Substitutions in a minibinder against a Streptomyces protein

The target was a surface antigen domain-containing protein from Streptomyces.

Target sequence, possibly a single domain: MTAGALAVLSVLLSVPSAEATGSAARQGNRITVYGSGLHVDSVTTARTPHRIHAQALLTLREKNGKRKRNLRGWTSADTNGDTDHTSWSINENFPNGSRLCTEWKDLSGQILPGMACMIIHR

Starting binder sequence: MELVNKLYPDYIERLRKDFADDGLDVNLYRAEGGGYNIVFSDDDEIHIPYYSDEAFAAQAAAAAEDD

Predicted complex (target, then binder):
Amino acid sequence: MTAGALAVLSVLLSVPSAEATGSAARQGNRITVYGSGLHVDSVTTARTPHRIHAQALLTLREKNGKRKRNLRGWTSADTNGDTDHTSWSINENFPNGSRLCTEWKDLSGQILPGMACMIIHR
Amino acid sequence: MELVNKLYPDYIERLRKDFADDGLDVNLYRAEGGGYNIVFSDDDEIHIPYYSDEAFAAQAAAAAEDD
């Protein structure tokens, strides 16, 4: 049968390494976490469709999801075709159940729908 | 997408215990085209992270070593 190797990065596959912890997506927004267990090396986020001067925000939210803080502030994106993307180096351990979430905004400052979150768990 | 909790019953039960205080249920699905989704959910939120076969195996193996 056809292997799942067609799961490219819109899903996952253009990933050059086997070290991604996982990914999640919502309404065109995708977060990909690289690391293992509770340790995060880096986070990549991508969004389709492209928006002029889009920026991404990385937040950390508590296990219960109620308290949050910005882990990385609004960051300009690179664009490749119809996809905006950016990455952050993290190199940090997080408590079991932490959520890393990405949000996007356009040049007008409008928050775009589709916050994507990854639960960091053992 | 097919529910496959039975393939990793001890791991899923551990995750359920870990997240019970948050009120999150945990279910494992085999993703179309390969890999797994671990679905964390309650009445208000749902998280559907995806793991490749290799990533999931590493995650599950690490969890088994924690006792």
């Amino acid at each position: 049968m056809t292997a799942g190797a067609l799961a490219v990065l819109s899903v996952l596959l253009s990933v050059p390494s086997a070290e991604a912890t996982g990914s999640a997506a919502r309404q065109g927004n995708r977060i990909t976490v690289y690391g293992s267990g509770l340790h995060v090396d880096s986070v990549t986020t991508a969004r389709t469709p492209h928006r002029i001067h889009a920026q991404a925000l990385l937040t950390l939210r508590e296990k219960n999801g109620k308290r949050k803080r910005n882990l990385r502030g609004w960051t300009s994106a690179d664009t490749n075709g119809d996809t905006d993307h950016t990455s952050w180096s993290i190199n940090e351990n997080f408590p079991n159940g932490s959520r890393l979430c990405t949000e996007w905004k356009d040049l007008s400052g409008q928050i775009l729908p589709g916050m994507a979150c990854m639960i960091i768990h053992r | 997408m097919e529910l496959v909790n039975k393939l990793y019953p001890d791991y899923i039960e551990r995750l359920r215990k870990d997240f019970a205080d948050d009120g999150l249920d945990v279910n494992l699905y085999r993703a179309e085209g390969g890999g797994y989704n671990i679905v964390f959910s309650d009445d208000d939120e749902i998280h559907i992270p995806y793991y490749s076969d290799e990533a999931f195996a590493a995650q599950a193996a690490a969890a088994a070593e924690d006792d």

All structures and binding effects described here came from computation rather than experiment.

The first variant, R14M, replaced an arginine in the binder's first helix that had no steady target contact. Adding it was predicted to tighten binding. Met14 rested against target Arg122, probably offering a packing surface in place of a repelling charge. This variant became the incumbent, the best design so far and the base for further substitutions.

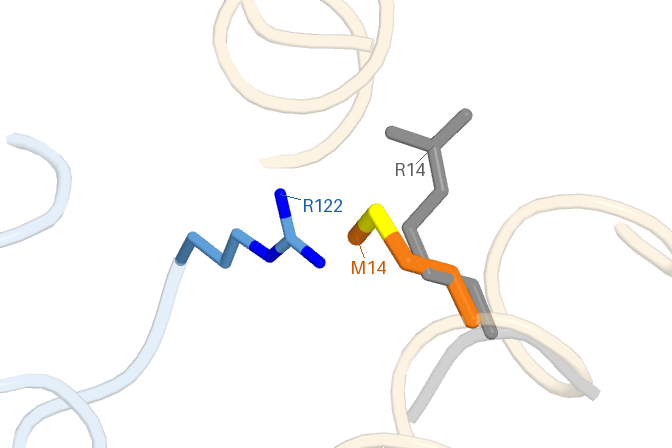
R14M beside target Arg122, with the old side chain gray, the new one orange and target residues blue. The close-ups each come from a single predicted structure, whose polar contacts are dashed; a bond that most other predictions lack is treated as absent in the text.

Q59M changed a second-helix glutamine that hydrogen-bonded to the backbone of target Gly37 and His121 and lay against His121 and Arg122. Predicted binding was essentially unaffected, and the incumbent stayed. Met59 only grazed target Thr21 and His121, suggesting that those hydrogen bonds brought little net benefit.

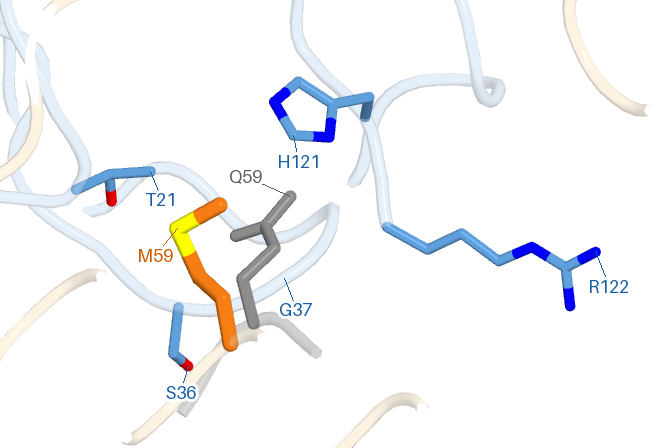
Q59M with target Thr21, Gly37, His121 and Arg122.

D18Q+Q59M paired that substitution with one at first-helix Asp18, which had a backbone hydrogen bond with target Lys63, a hydrogen bond to Asn96 and a salt bridge to Arg122. Modelled binding surpassed the incumbent's, and both were kept. Gln18 made only glancing contacts, Met59 met target Ala20, and binder Asp42 replaced Asp21 in a salt bridge with target Lys63. Since Q59M alone had been neutral, D18Q or the pairing seemed responsible, though the contacts offered no clear reason.

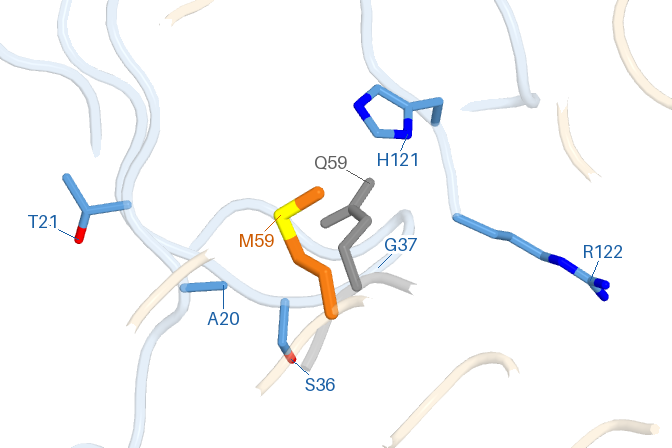
Q59M, from D18Q+Q59M, with target Ala20, Gly37, His121 and Arg122.

Next came L15I, at a first-helix leucine that leaned on target His121. It greatly worsened predicted binding and was dropped. No reliable bound arrangement emerged, so any explanation was tentative, but isoleucine branches close to the backbone and may have fitted this helical site poorly.

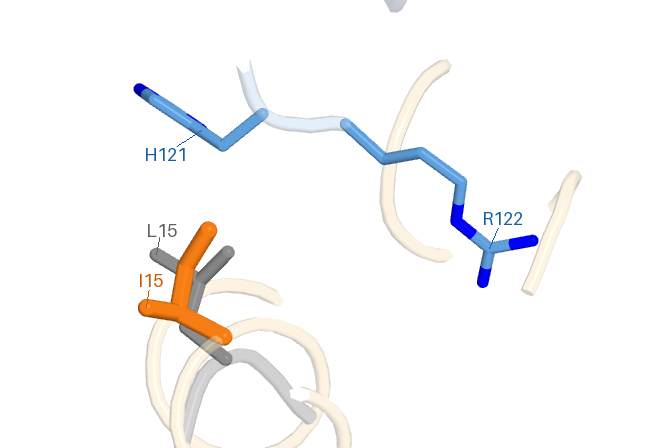
L15I laid onto the earlier design's pose, with target His121 and Arg122.

Q18D+E32P+P49W altered the loosely engaged Gln18, a loop glutamate without steady target contact, and a third-strand proline that touched target Met118. Together they were expected to tighten binding, and all were carried forward. The binder shifted, and Asp18 regained its earlier bonds. Trp49 spread across target Thr21, Gly22, Val33, Met118 and His121 and hydrogen-bonded to the Ile119 backbone, while binder His47 gained bonds to the target backbone too. Better engagement of the target's strands plausibly helped, but no substitution could be credited alone.

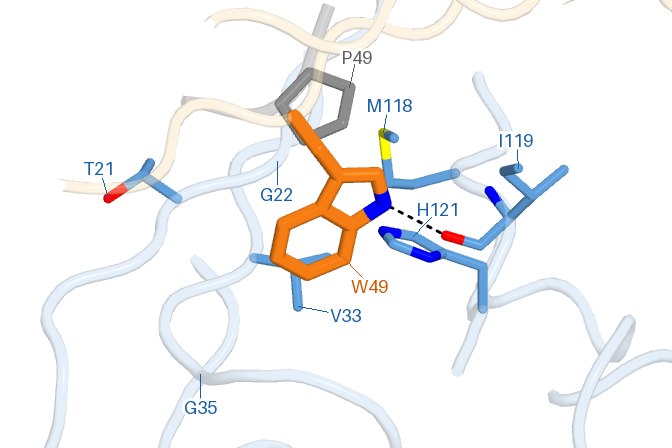
P49W, with the old binder laid onto the new pose, among target Thr21, Gly22, Val33, Met118, Ile119 and His121.

F40I+Y51H replaced second-strand Phe40, which sat against target Ile119 and His121, and third-strand Tyr51, which contacted target Ala20, Ser36 and His121, hydrogen-bonding to the last. Computed binding suffered, and the pair was discarded. Ile40 kept the same partners, whereas His51 retained only Ala20. Losing the tyrosine's reach was a likely cause, although the smaller residue at 40 might have contributed.

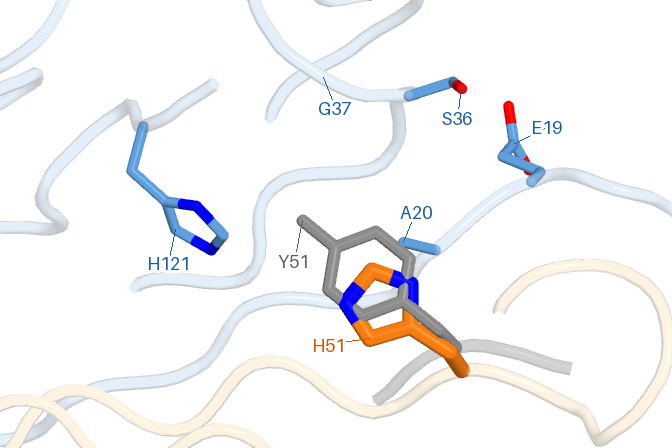
Y51H with target Ala20, Ser36 and His121.

F19L+D22P changed the first helix, where Phe19 covered target Gly97, Ile119 and His121, and Asp22 formed a salt bridge with target Lys63. Predicted binding fell far below that of the incumbent, which stayed. Leu19 scarcely reached the target, and Pro22 made no lasting contact. Lost packing, lost charge pairing and proline's tendency to disrupt helices could all have mattered.

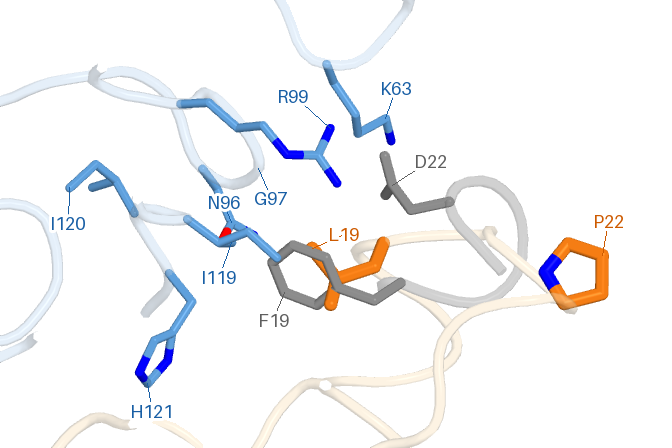
F19L+D22P with target Lys63, Gly97, Ile119 and His121.

I48T concerned a third-strand residue whose backbone hydrogen-bonded to that of target Ser23. It left modelled binding about the same and was not adopted. Thr48 kept the bond, which apparently depended little on the side chain.

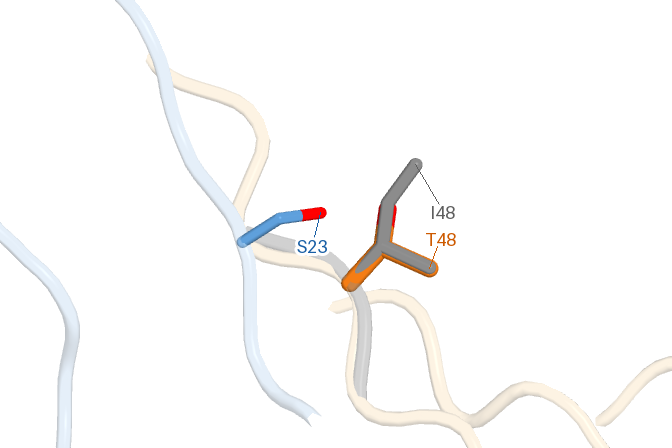
I48T beside target Ser23.

Y11Q+H47Q+W49Q removed three rings. First-helix Tyr11 had hydrogen-bonded to the target backbone at Arg122, His47 had done so at Cys117 and Ile119, and Trp49 had covered the target patch around Met118. The combination was predicted to make little difference, so the incumbent remained. In a shifted pose, Gln11 lost contact, but Gln47 still bonded to Cys117 and Gln49 to Ile119. These backbone-directed bonds may have mattered more than aromatic bulk.

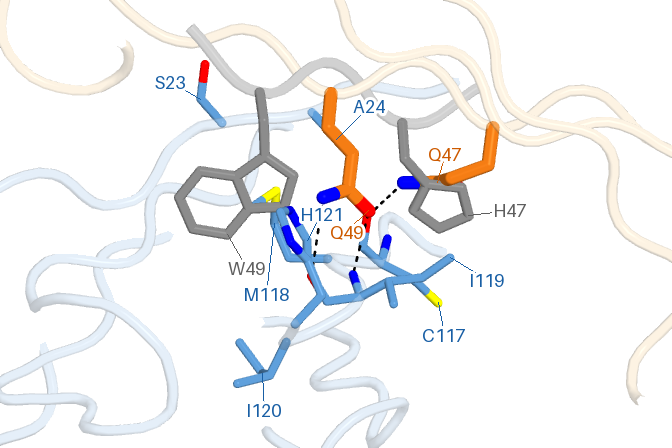
H47Q+W49Q with target Cys117, Met118, Ile119 and His121.

H47Y changed only the histidine, which lay against target Met118 and Ile119 besides making its hydrogen bonds. Predicted binding was largely unaffected, and the variant was set aside. Tyr47 lost those bonds but contacted target Cys117, Met118 and Ile119, so packing perhaps compensated.

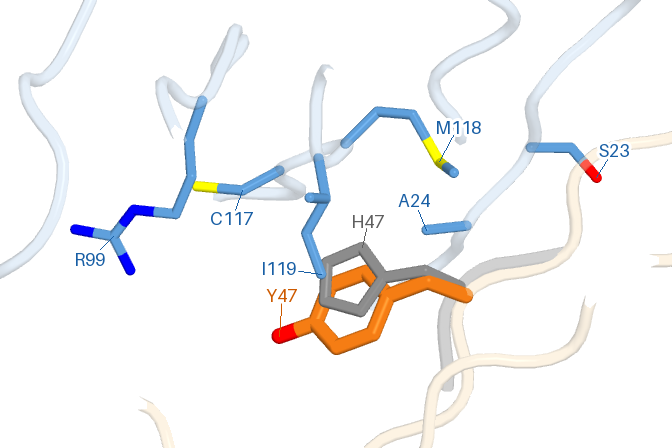
H47Y with target Cys117, Met118 and Ile119.

A64L enlarged a second-helix alanine with no steady target contact. Computed binding was better than the incumbent's, and the variant took its place. Leu64 also stayed clear of the target, but binder Ala63 now touched target Arg122, and binder Asp67 formed a salt bridge with it. The leucine probably acted indirectly, by settling the end of the helix.

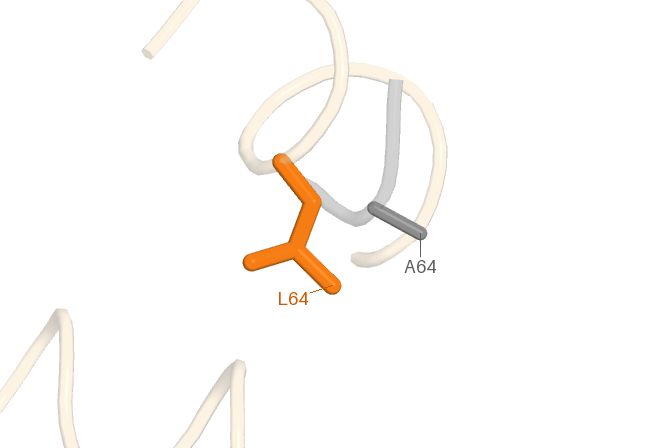
A64L, with the old binder laid onto the new pose and no target residue near enough to draw.

D21E+I46V involved first-helix Asp21, salt-bridged to target Lys63, and third-strand Ile46, which brushed target Ser23 and Ala24. The pair scarcely moved predicted binding and was not kept. Glu21 touched Lys63 without the bridge, and Val46 remained peripheral, suggesting some tolerance at both positions.

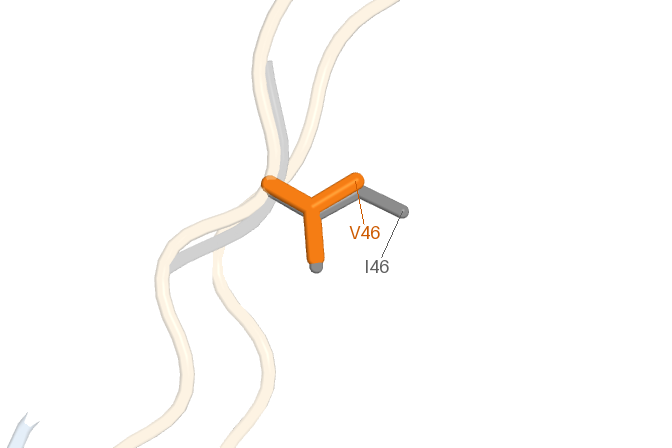
I46V, with no target residue near enough to draw.

D18S shortened the aspartate that engaged target Lys63, Asn96 and Arg122. Adding it was expected to weaken binding, so Asp18 stayed. Ser18 preserved the hydrogen bonds, but Arg122 lost its salt bridges to binder positions 18 and 67. That loss probably mattered in this setting, although the earlier gain with Gln18 showed that a charge here was not always required.

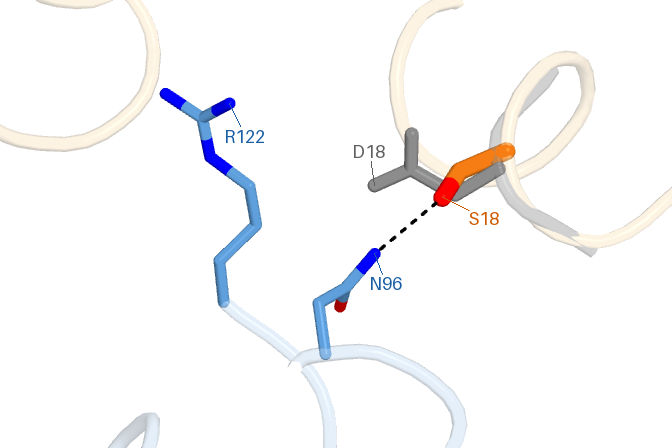
D18S with target Asn96 and Arg122.

L24E+A55R+M59N replaced loop Leu24, which skimmed target Arg99 and Ile119, second-helix Ala55, which touched target Glu19, and Met59, by then against target Gly37 and His121. Modelled binding suffered severely, and none was retained. Glu24 made no steady contact, Arg55 reached target Ala18, Glu19 and Ser36, and Asn59 moved to Arg122. Binder Met14 and Asp18 both lost their hold on that arginine, so the combined polar substitutions may have unsettled the first helix's contacts.

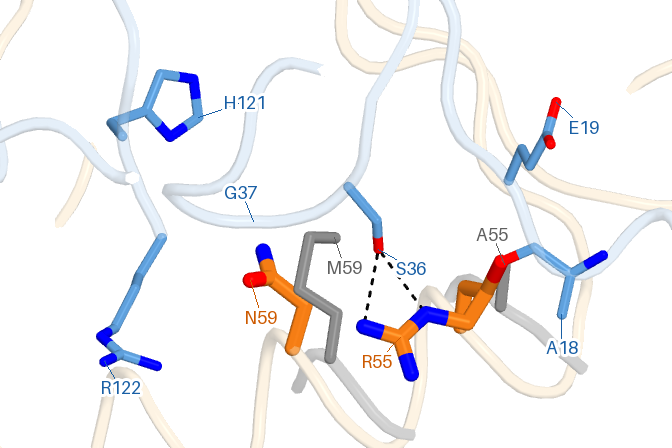
A55R+M59N with target Ala18, Glu19, Ser36, His121 and Arg122.

F19L+W49I+Y50Q changed Phe19 and Trp49, both resting on target His121 and nearby residues, and Tyr50, paired backbone to backbone with target Thr21. Predicted binding was much poorer than the incumbent's, and the variant was rejected. The complex could not be modelled with confidence, leaving no contacts to explain the result.

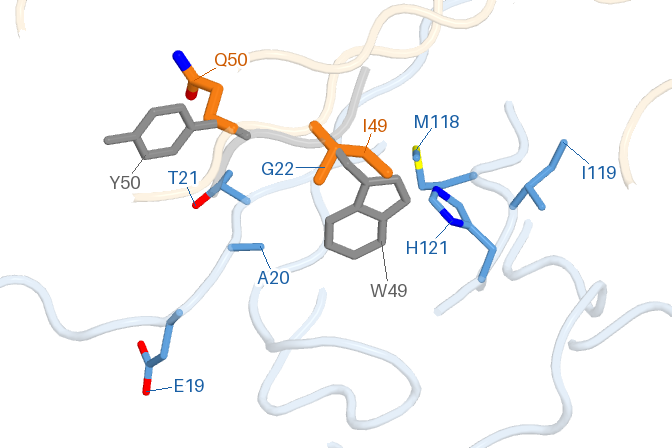
W49I+Y50Q with target Thr21, Gly22, Met118, Ile119 and His121.

F19L+D44I replaced the ring over target Gly97, Ile119 and His121 along with a loop aspartate salt-bridged to target Arg26. It sharply reduced computed binding and was abandoned. Leu19 held only Ile119, and Ile44 had no stable partner. Every variant containing F19L had fared very poorly, implicating the lost ring, though that substitution was never tested alone.

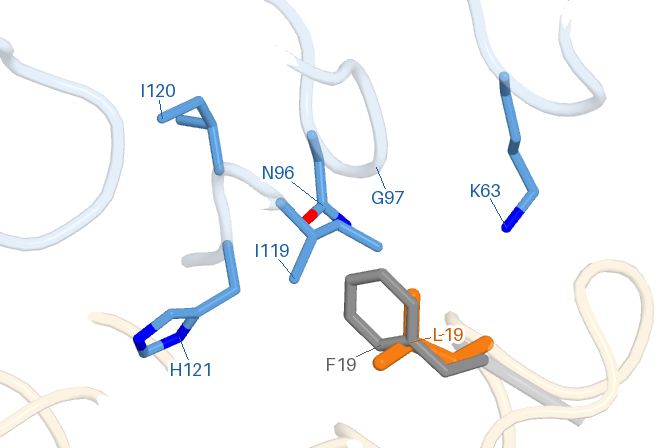
F19L with target Gly97, Ile119 and His121.

M14R restored the original arginine where Met14 lay against target Arg122. The reversal was predicted to weaken binding, and methionine stayed. Arg14 put a positive charge near Arg122, which lost its contacts with binder Asp18 and Ala63, supporting repulsion as the explanation.

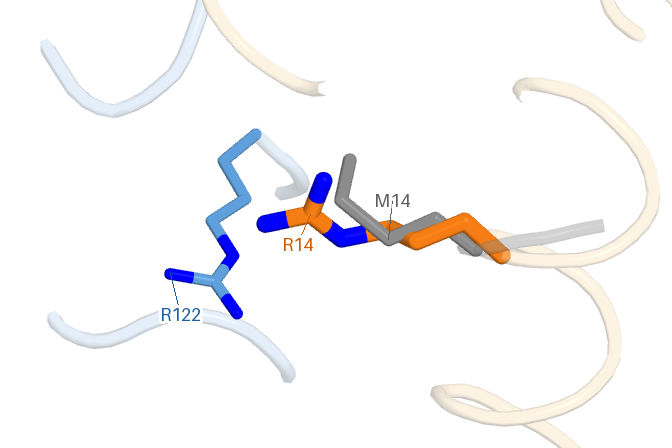
M14R beside target Arg122.

The best design overall carried R14M+E32P+P49W+Q59M+A64L and was predicted to bind far better than the start, with a confidently modelled interface.

Final binder sequence: MELVNKLYPDYIEMLRKDFADDGLDVNLYRAPGGGYNIVFSDDDEIHIWYYSDEAFAAMAAAALEDD

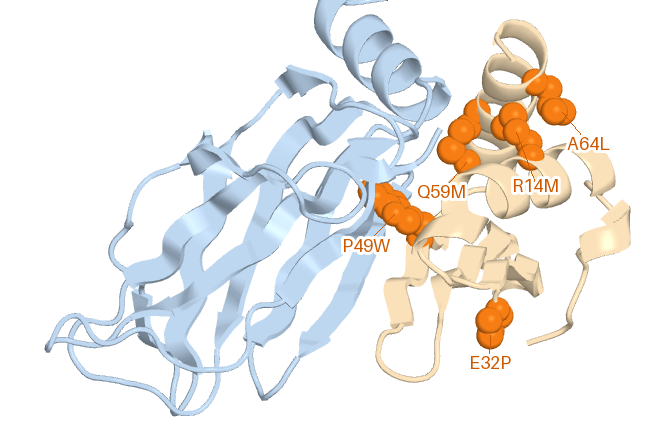
The final complex, with the target pale blue, the binder pale orange and side chains differing from the start as orange spheres.

The predictions favored a binder that covered target Ile119 and His121 with Phe19 and Phe40, supported by Leu15 and a hydrogen-bonding Tyr51, although the evidence for those rings came from combined substitutions. The binder's third strand and adjoining loop paired with the target backbone at Glu19, Thr21 and Ser23. Binder position 49 suited tryptophan or, in one combination, glutamine, both able to bond to the target's Ile119 backbone, while positions 46 to 48 tolerated the changes tried.

Around target Arg122, the predictions favored neutral Met14 and acidic Asp18 and Asp67 on the binder, with indirect help from Leu64. Other binder acids complemented target Arg26, Lys63 and Arg99. The models argued against arginine at binder position 14, isoleucine at 15 and serine at 18, and against combinations that shrank Phe19, shrank Phe40 and Tyr51, put proline in the first helix, or made positions 24, 55 and 59 polar together.